The target is a four-helix bundle copper-binding protein from Bacteroidota, or possibly one domain of it: MKNEATEKAILACLSCMRACNWCASECIRMANADHVGCVEKCLDCAAICTMCAEFLSRDSSFGKPVMVLCAEICTACAEECEKHAHHHEHCRICAEACRACAEACRA

The starting binder is an antibody Fv: VH: QVQLQESGAELVRPGASVKLSCKASGYTFTSYITNWVKQRPGQGLEWIGNINFSDGEANYNQKFKDKATLTVDKSSNTAYIQLSSPTSEDSAVYYCTRKYGNREYWGQGTTLTVSA VL: DIQLTQSPALMSASPGEKVTMTCSASSSLYFMYWYQQKPRSSPKPWIYLTVLLNSGVPARFSGSGSGTSYSLTISSMEAEDAATYYCQQRDQLPRTFGGGTKLELK

The predicted pose of the binder on its target:
């Protein structure tokens, strides 16, 4: 029985984890040095979003500190992906998911 | 208050080129991409393409490649769609859409009617 | 192009009924988007990234699905929910929409 804010944060983290792994995979396949920063940020973001969803699902006492870190990492990832969003749909969608997750974690 | 204001309804003759506008106001945007969508009764919604204000680069649905030309004017924060050689099949409502932060905004739509 | 097929094209529901409509994709997708449109109004973003509700969307709405099969569900129909709902994919250009499901109050 999660409240709506916690449930929204869990859903946003899971969507962000999926989007960031997809974006990282696509950027790796492009083999373009300009996207190395995007790969690094997306992998970090996917990892923290996974952890955040797990902690929130269990009502862990560390849920709030993890949400703070998750919001910071998601914001950095969104900023990096936005540099490439005009040419690559996976970057645009990943940035959207990261922004949604950061917003949900800060609420 | 973010707003997308589209140009008013247009009635044109077949073959006469027409240019519709979409002006964004109310905030400095961090997203520079405007999408255009066509809606005909019975045809649903069709994505025409999008355009990036930063470099003027556009992506087109192949279906509209020879019909639509997307341009932008950065100074007025306005996107344009020009329809060449309009026919009755181009009679529709044309929407522009744009993101600001996590939110997607739609203009009110411009009705284009191509008469005989 | 990725084709989206919505079903049913038309449905009715009484207040309080659970409503489920579907959107099928011709290729596997990562995410689905949904719009609500009422007569004489522009489409409103409704559900994004398959499961997330846009601002102002009532909690009775939910989205689900993966791969080629996606759904929009209303847990308990209200009169204001009568509208046409469109699905959209953005995984690949050109972005494409489904044909719509018109939901009427019965």

Residues labelled VH or VL belong to the antibody, numbered sequentially along each chain, and unlabelled ones belong to the target. The site is helical. VL lies across Leu11, Ala12, Ala19, Trp22 and Ile93, while VH meets His86, His87 and Arg99. Both chains reach Glu96, which forms salt bridges with VH Lys99 and VL Arg90.

All structures and binding changes here come from a computational model, not from measurement. Each mutant is compared with the parent, the best design up to that point.

The first mutant combines VL tyrosine 33 to asparagine with VL leucine 52 to valine, and it ranks far lower. In the parent, VL Tyr33 packs against Glu96 and hydrogen-bonds to it, while VL Leu52 covers Leu11 and Ala12. Both new side chains are shorter and may fail to reach, but the mutant cannot be placed reliably on the target.

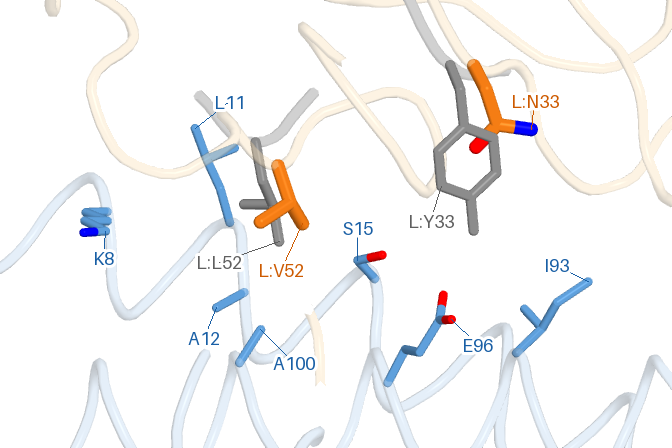
VL leucine 52 to valine and tyrosine 33 to asparagine near Leu11, Ala12 and Glu96, with old side chains gray, new ones orange and target residues blue. Dashes in these pictures mark polar contacts in a single prediction; a bond that most other predictions lack is treated as absent in the text.

With VL tyrosine 30 to threonine and VL phenylalanine 31 to aspartate, the design underperforms badly in silico. Both original rings lie against Trp22, and VL Phe31 also touches Ala19 and Ile93. The binding geometry becomes uncertain, plausibly because small polar residues suit this hydrophobic patch poorly.

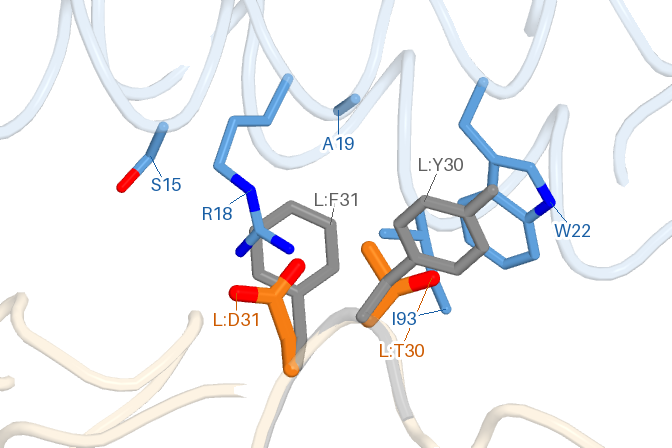
VL phenylalanine 31 to aspartate and tyrosine 30 to threonine, overlaid on the parent's pose beside Ala19, Trp22 and Ile93.

Two replacements of leucine to isoleucine, at VL 52 and VL 93, rank far below the parent. VL Ile93 still rests on Glu89, but VL Ile52 holds Ala12 without Leu11, and VL Phe31 leaves Trp22. Isoleucine branches closer to the backbone and may fit less well, although these modest shifts hardly explain so large a drop.

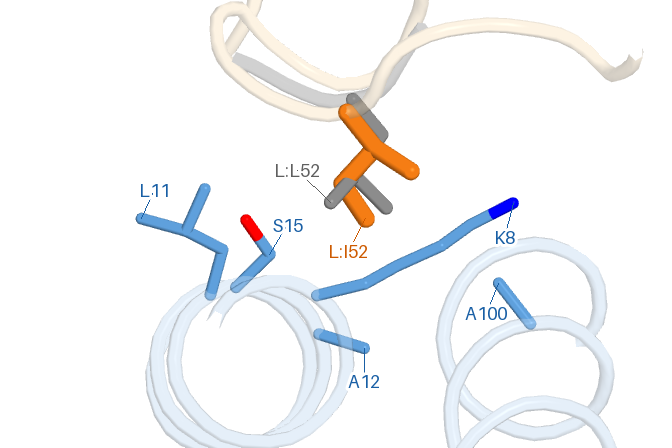
VL leucine 52 to isoleucine, with Leu11 and Ala12.

Pairing VL tyrosine 30 to lysine with VL leucine 49 to proline gives a much lower rank. No dependable pose emerges. The pair removes a ring from Trp22 and a leucine from Glu96 and Ala97. Lysine could also be repelled by Arg18, and proline could distort CDR-L2.

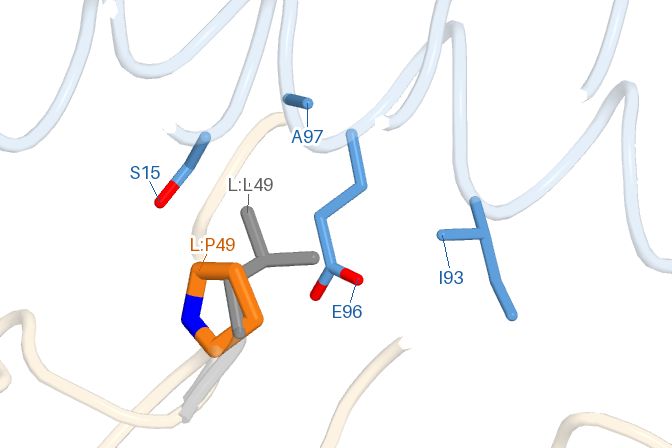
VL leucine 49 to proline, overlaid on the parent's pose near Glu96 and Ala97.

VH tyrosine 32 to lysine leaves the ranking about where it was. Neither side chain makes steady contact with the target, which probably explains the tolerance. The parent is retained.

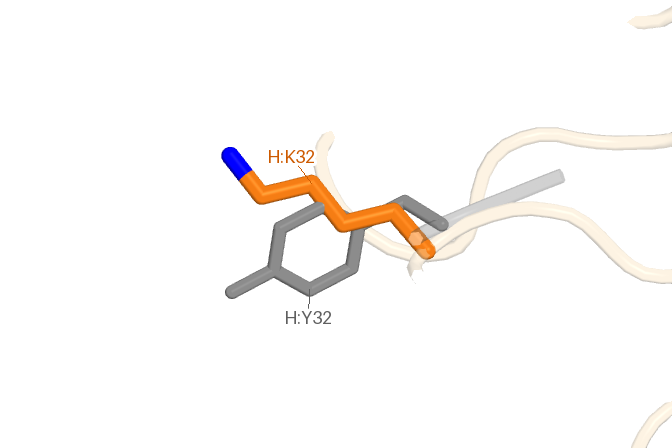
VH tyrosine 32 to lysine, with no target residue near enough to draw.

The mutant with VL aspartate 91 to valine performs on a par with the parent and is set aside. Valine lies against Trp22 as aspartate did, so the charge appears dispensable. VL Phe31 again loses Trp22, here without evident cost.

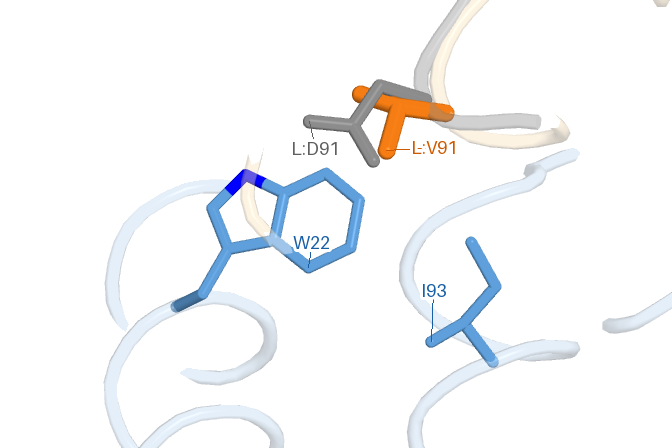
VL aspartate 91 to valine, with Trp22 and Ile93.

VH serine 31 to aspartate outperforms the parent in silico. The serine had no consistent partner, whereas the aspartate just grazes Arg92. Opposite charges attract even without close packing, which may account for the gain. This mutant becomes the parent.

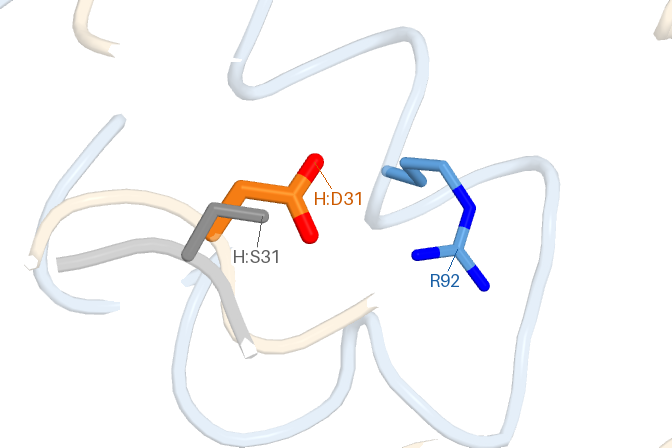
VH serine 31 to aspartate, with Arg92.

VL tyrosine 30 to valine, together with VL tyrosine 33 to phenylalanine, ranks much lower. VL Val30 preserves both the backbone hydrogen bond to Arg18 and the packing on Trp22. VL Phe33, lacking a hydroxyl, loses the hydrogen bond to Glu96 and only brushes it, while VL Leu49 shifts from Glu96 to Ser15. The missing hydroxyl is the likelier cause, though it is not tested alone.

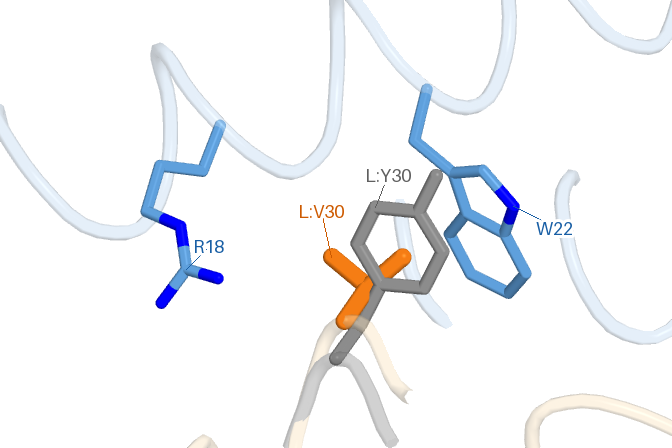
VL tyrosine 30 to valine, with Arg18 and Trp22.

The combination of VL leucine 49 to isoleucine and VL aspartate 91 to leucine falls far behind the parent. The original residues touch Glu96 and Ala97, and Trp22, respectively, but the mutant's position is too uncertain to assign contacts. Either branching at VL 49 or added bulk at VL 91 could be responsible.

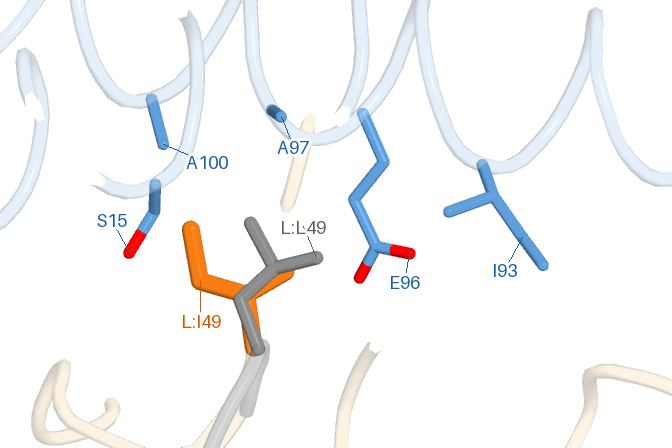
VL leucine 49 to isoleucine, with Ser15, Glu96 and Ala97.

A mutant carrying VL phenylalanine 31 to glycine and VL arginine 90 to valine underperforms severely in silico. It gives up the ring that spans Ser15, Ala19, Trp22 and Ile93, along with a salt bridge to Glu96. Either loss might explain why the model finds no convincing arrangement.

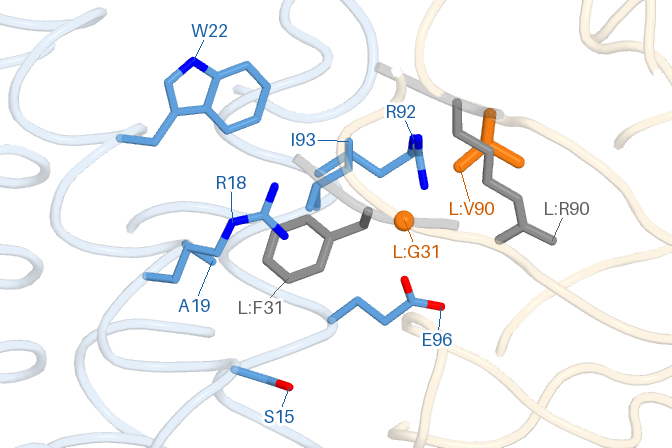
VL phenylalanine 31 to glycine and arginine 90 to valine, with Trp22, Ile93 and Glu96.

VH tyrosine 32 to phenylalanine plus VH isoleucine 33 to aspartate ranks higher. VH 32 still has no steady partner. Where isoleucine only packed against His86, VH Asp33 also hydrogen-bonds to it and forms a salt bridge with Arg92. A carboxylate suits this polar, positively charged spot and probably supplies the gain, although the replacements are not separated. Both pass into the new parent.

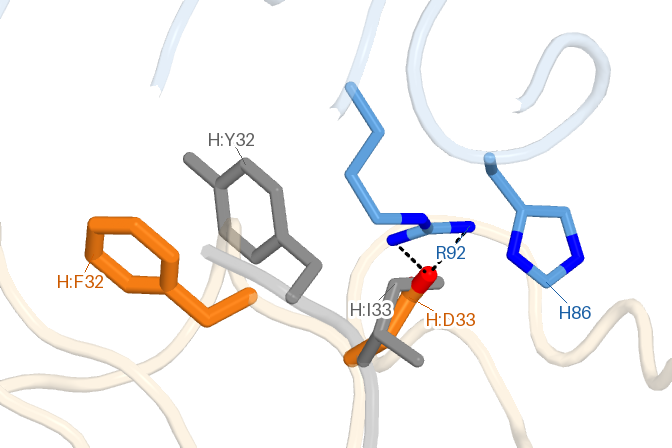
VH isoleucine 33 to aspartate and tyrosine 32 to phenylalanine, with His86 and Arg92.

Introducing VL tyrosine 30 to glutamate and VL leucine 49 to glutamate lowers the rank sharply. The antibody adopts a different pose. VL Glu30 trades Arg18 and Trp22 for His84 and His87, while VL Glu49 touches Met30 and hydrogen-bonds to Asn32, His35 and His88. In the original pose VL Glu49 would face Glu96, and that repulsion may encourage the move.

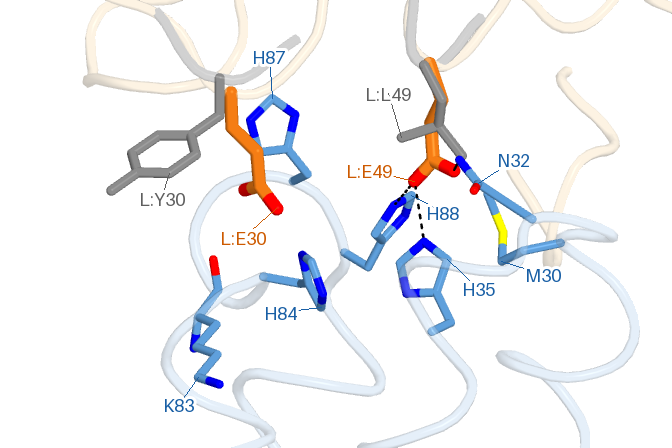
VL leucine 49 to glutamate and tyrosine 30 to glutamate, with the parent overlaid on the mutant's pose near Asn32, His35, His84 and His88.

With VH glutamate 57 to aspartate and VH asparagine 102 to histidine, the mutant outperforms the parent in silico. VH Asp57 keeps a backbone hydrogen bond to His86, and now also packs against it and hydrogen-bonds to His87. VH His102 retains the asparagine's contact with Arg99 and hydrogen bond to Glu103, while its ring extends the packing to Glu96, Ala100 and Glu103. Salt bridges also appear from VH Asp31 to Arg92 and from VH Arg103 to Glu103. Either replacement may improve the fit, and both are carried forward.

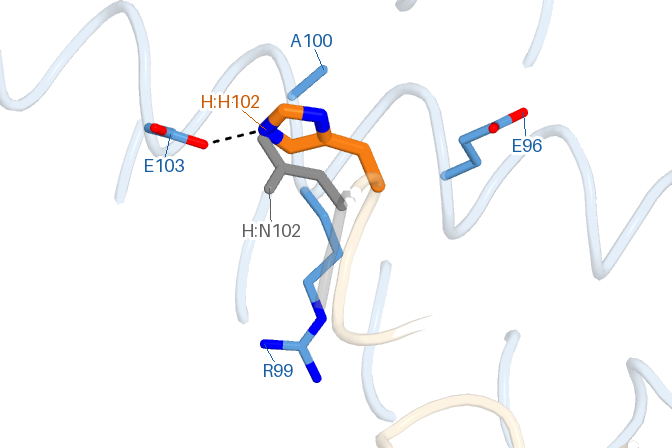
VH asparagine 102 to histidine, with Glu96, Arg99, Ala100 and Glu103.

VH alanine 58 to valine with VL aspartate 91 to tyrosine ranks lower. VH 58 only skims His86 before and after, and VL 91 remains on Trp22. VL Phe31 loses Trp22, but it also did so in the neutral VL Val91 mutant, so the contacts leave this result unexplained.

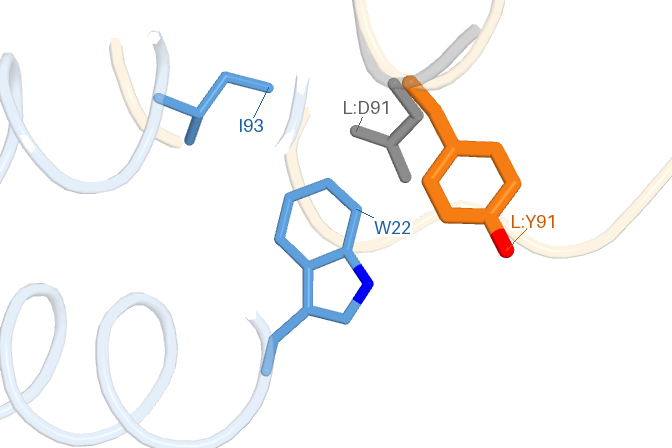
VL aspartate 91 to tyrosine, with Trp22 and Ile93.

Combining VH serine 54 to aspartate with VH glycine 101 to alanine makes no appreciable difference. VH 54 has no steady contact in either form. The methyl group of VH Ala101 turns a glancing touch on Arg99 into packing, apparently too little to matter. Neither replacement is kept.

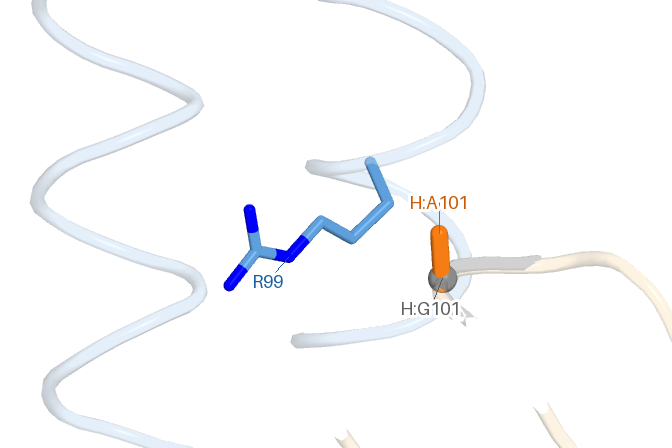
VH glycine 101 to alanine, with Arg99.

VH glycine 101 to alanine, now paired with VL arginine 95 to tyrosine, ranks level with the parent, which stays. The alanine again meets Arg99. VL Arg95 forms a salt bridge with Glu89 but sits near the like charge of Arg92. Tyrosine instead hydrogen-bonds to both and packs against Glu89, and VH Asp57 gains a further hydrogen bond to His86.

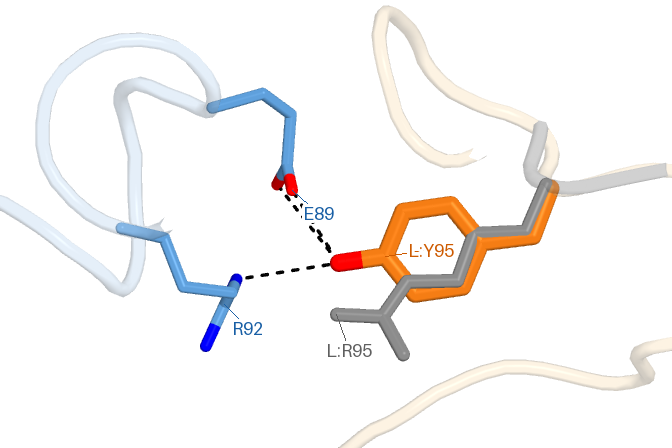
VL arginine 95 to tyrosine, with Glu89 and Arg92.

The mutant with VH aspartate 57 to tyrosine and VL phenylalanine 31 to valine underperforms in silico. VH Tyr57 leans on His87 but loses the hydrogen bonds to both histidines. Of the Arg18, Ala19, Trp22 and Ile93 surface covered by the phenylalanine, VL Val31 reaches only Ile93, and VL Asp91 slips off Trp22. Both sites lose contacts, so either could be at fault.

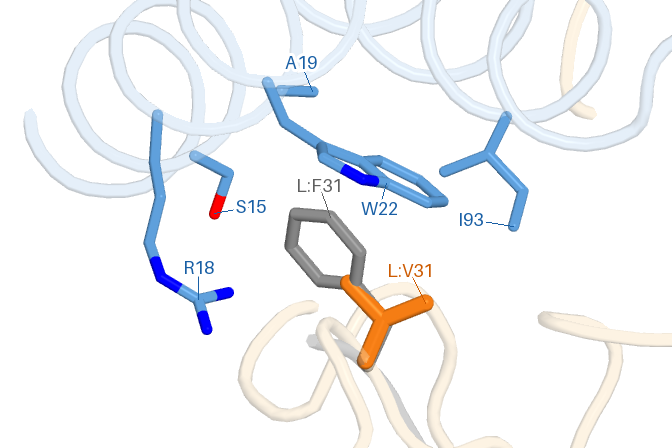
VL phenylalanine 31 to valine, with Arg18, Ala19, Trp22 and Ile93.

On its own, VL arginine 95 to tyrosine matches the parent and is not adopted. The same hydrogen bonds form to Glu89 and Arg92, as does the one from VH Asp57 to His86. These bonds and the relief of repulsion seem just to offset the lost salt bridge.

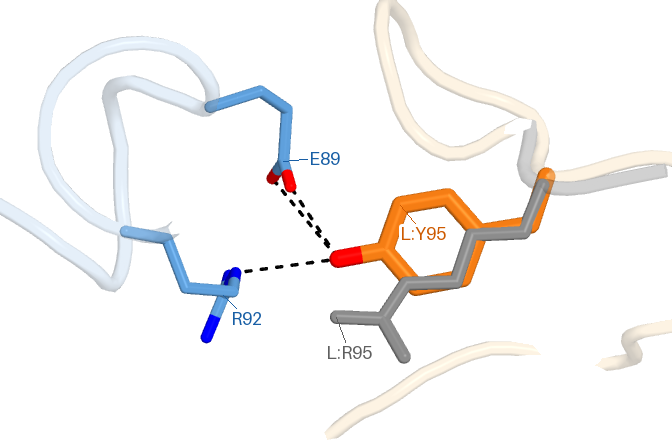
VL arginine 95 to tyrosine as a single replacement, with Glu89 and Arg92.

The best design overall carries VH Asp31, Phe32, Asp33, Asp57 and His102, with VL unchanged. It ranks far higher than the starting antibody, and its interface is predicted with confidence: VH: QVQLQESGAELVRPGASVKLSCKASGYTFTDFDTNWVKQRPGQGLEWIGNINFSDGDANYNQKFKDKATLTVDKSSNTAYIQLSSPTSEDSAVYYCTRKYGHREYWGQGTTLTVSA VL: DIQLTQSPALMSASPGEKVTMTCSASSSLYFMYWYQQKPRSSPKPWIYLTVLLNSGVPARFSGSGSGTSYSLTISSMEAEDAATYYCQQRDQLPRTFGGGTKLELK

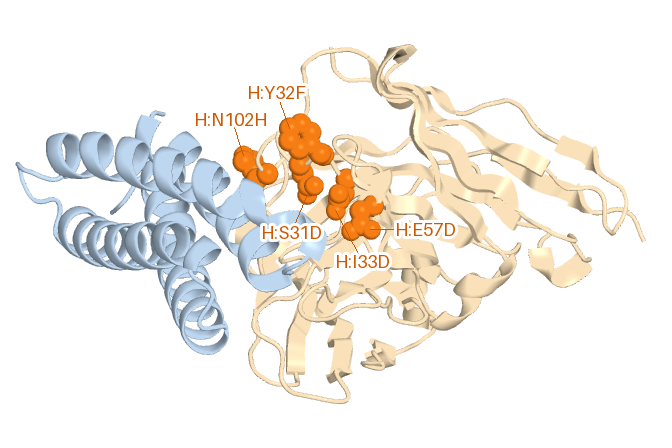
The final complex, with the target pale blue, the antibody pale orange and side chains that differ from the start as orange spheres.

For this target, the predictions favor short acidic side chains facing His86, His87 and Arg92, at VH 31, 33 and 57, and a ring able to hydrogen-bond to Glu103 at VH 102. Of these, only VH Asp31 is tested alone. Around Glu96, they favor keeping the positive charges of VH Lys99 and VL Arg90 and the hydroxyl of VL Tyr33. They also favor retaining the aromatic rings at VL 30 and 31 against Trp22 and its neighbors, and the leucines at VL 49 and 52 against Ala97 and Leu11.

VH 32, VH 54 and VH 101 tolerate the replacements tried, as VL 91 does valine and VL 95 tyrosine. The changes to avoid are those that shrink, charge or reshape the aromatic and leucine contacts of VL. Every mutant altering them has weaker predicted binding, although each carries a second replacement that may share the blame.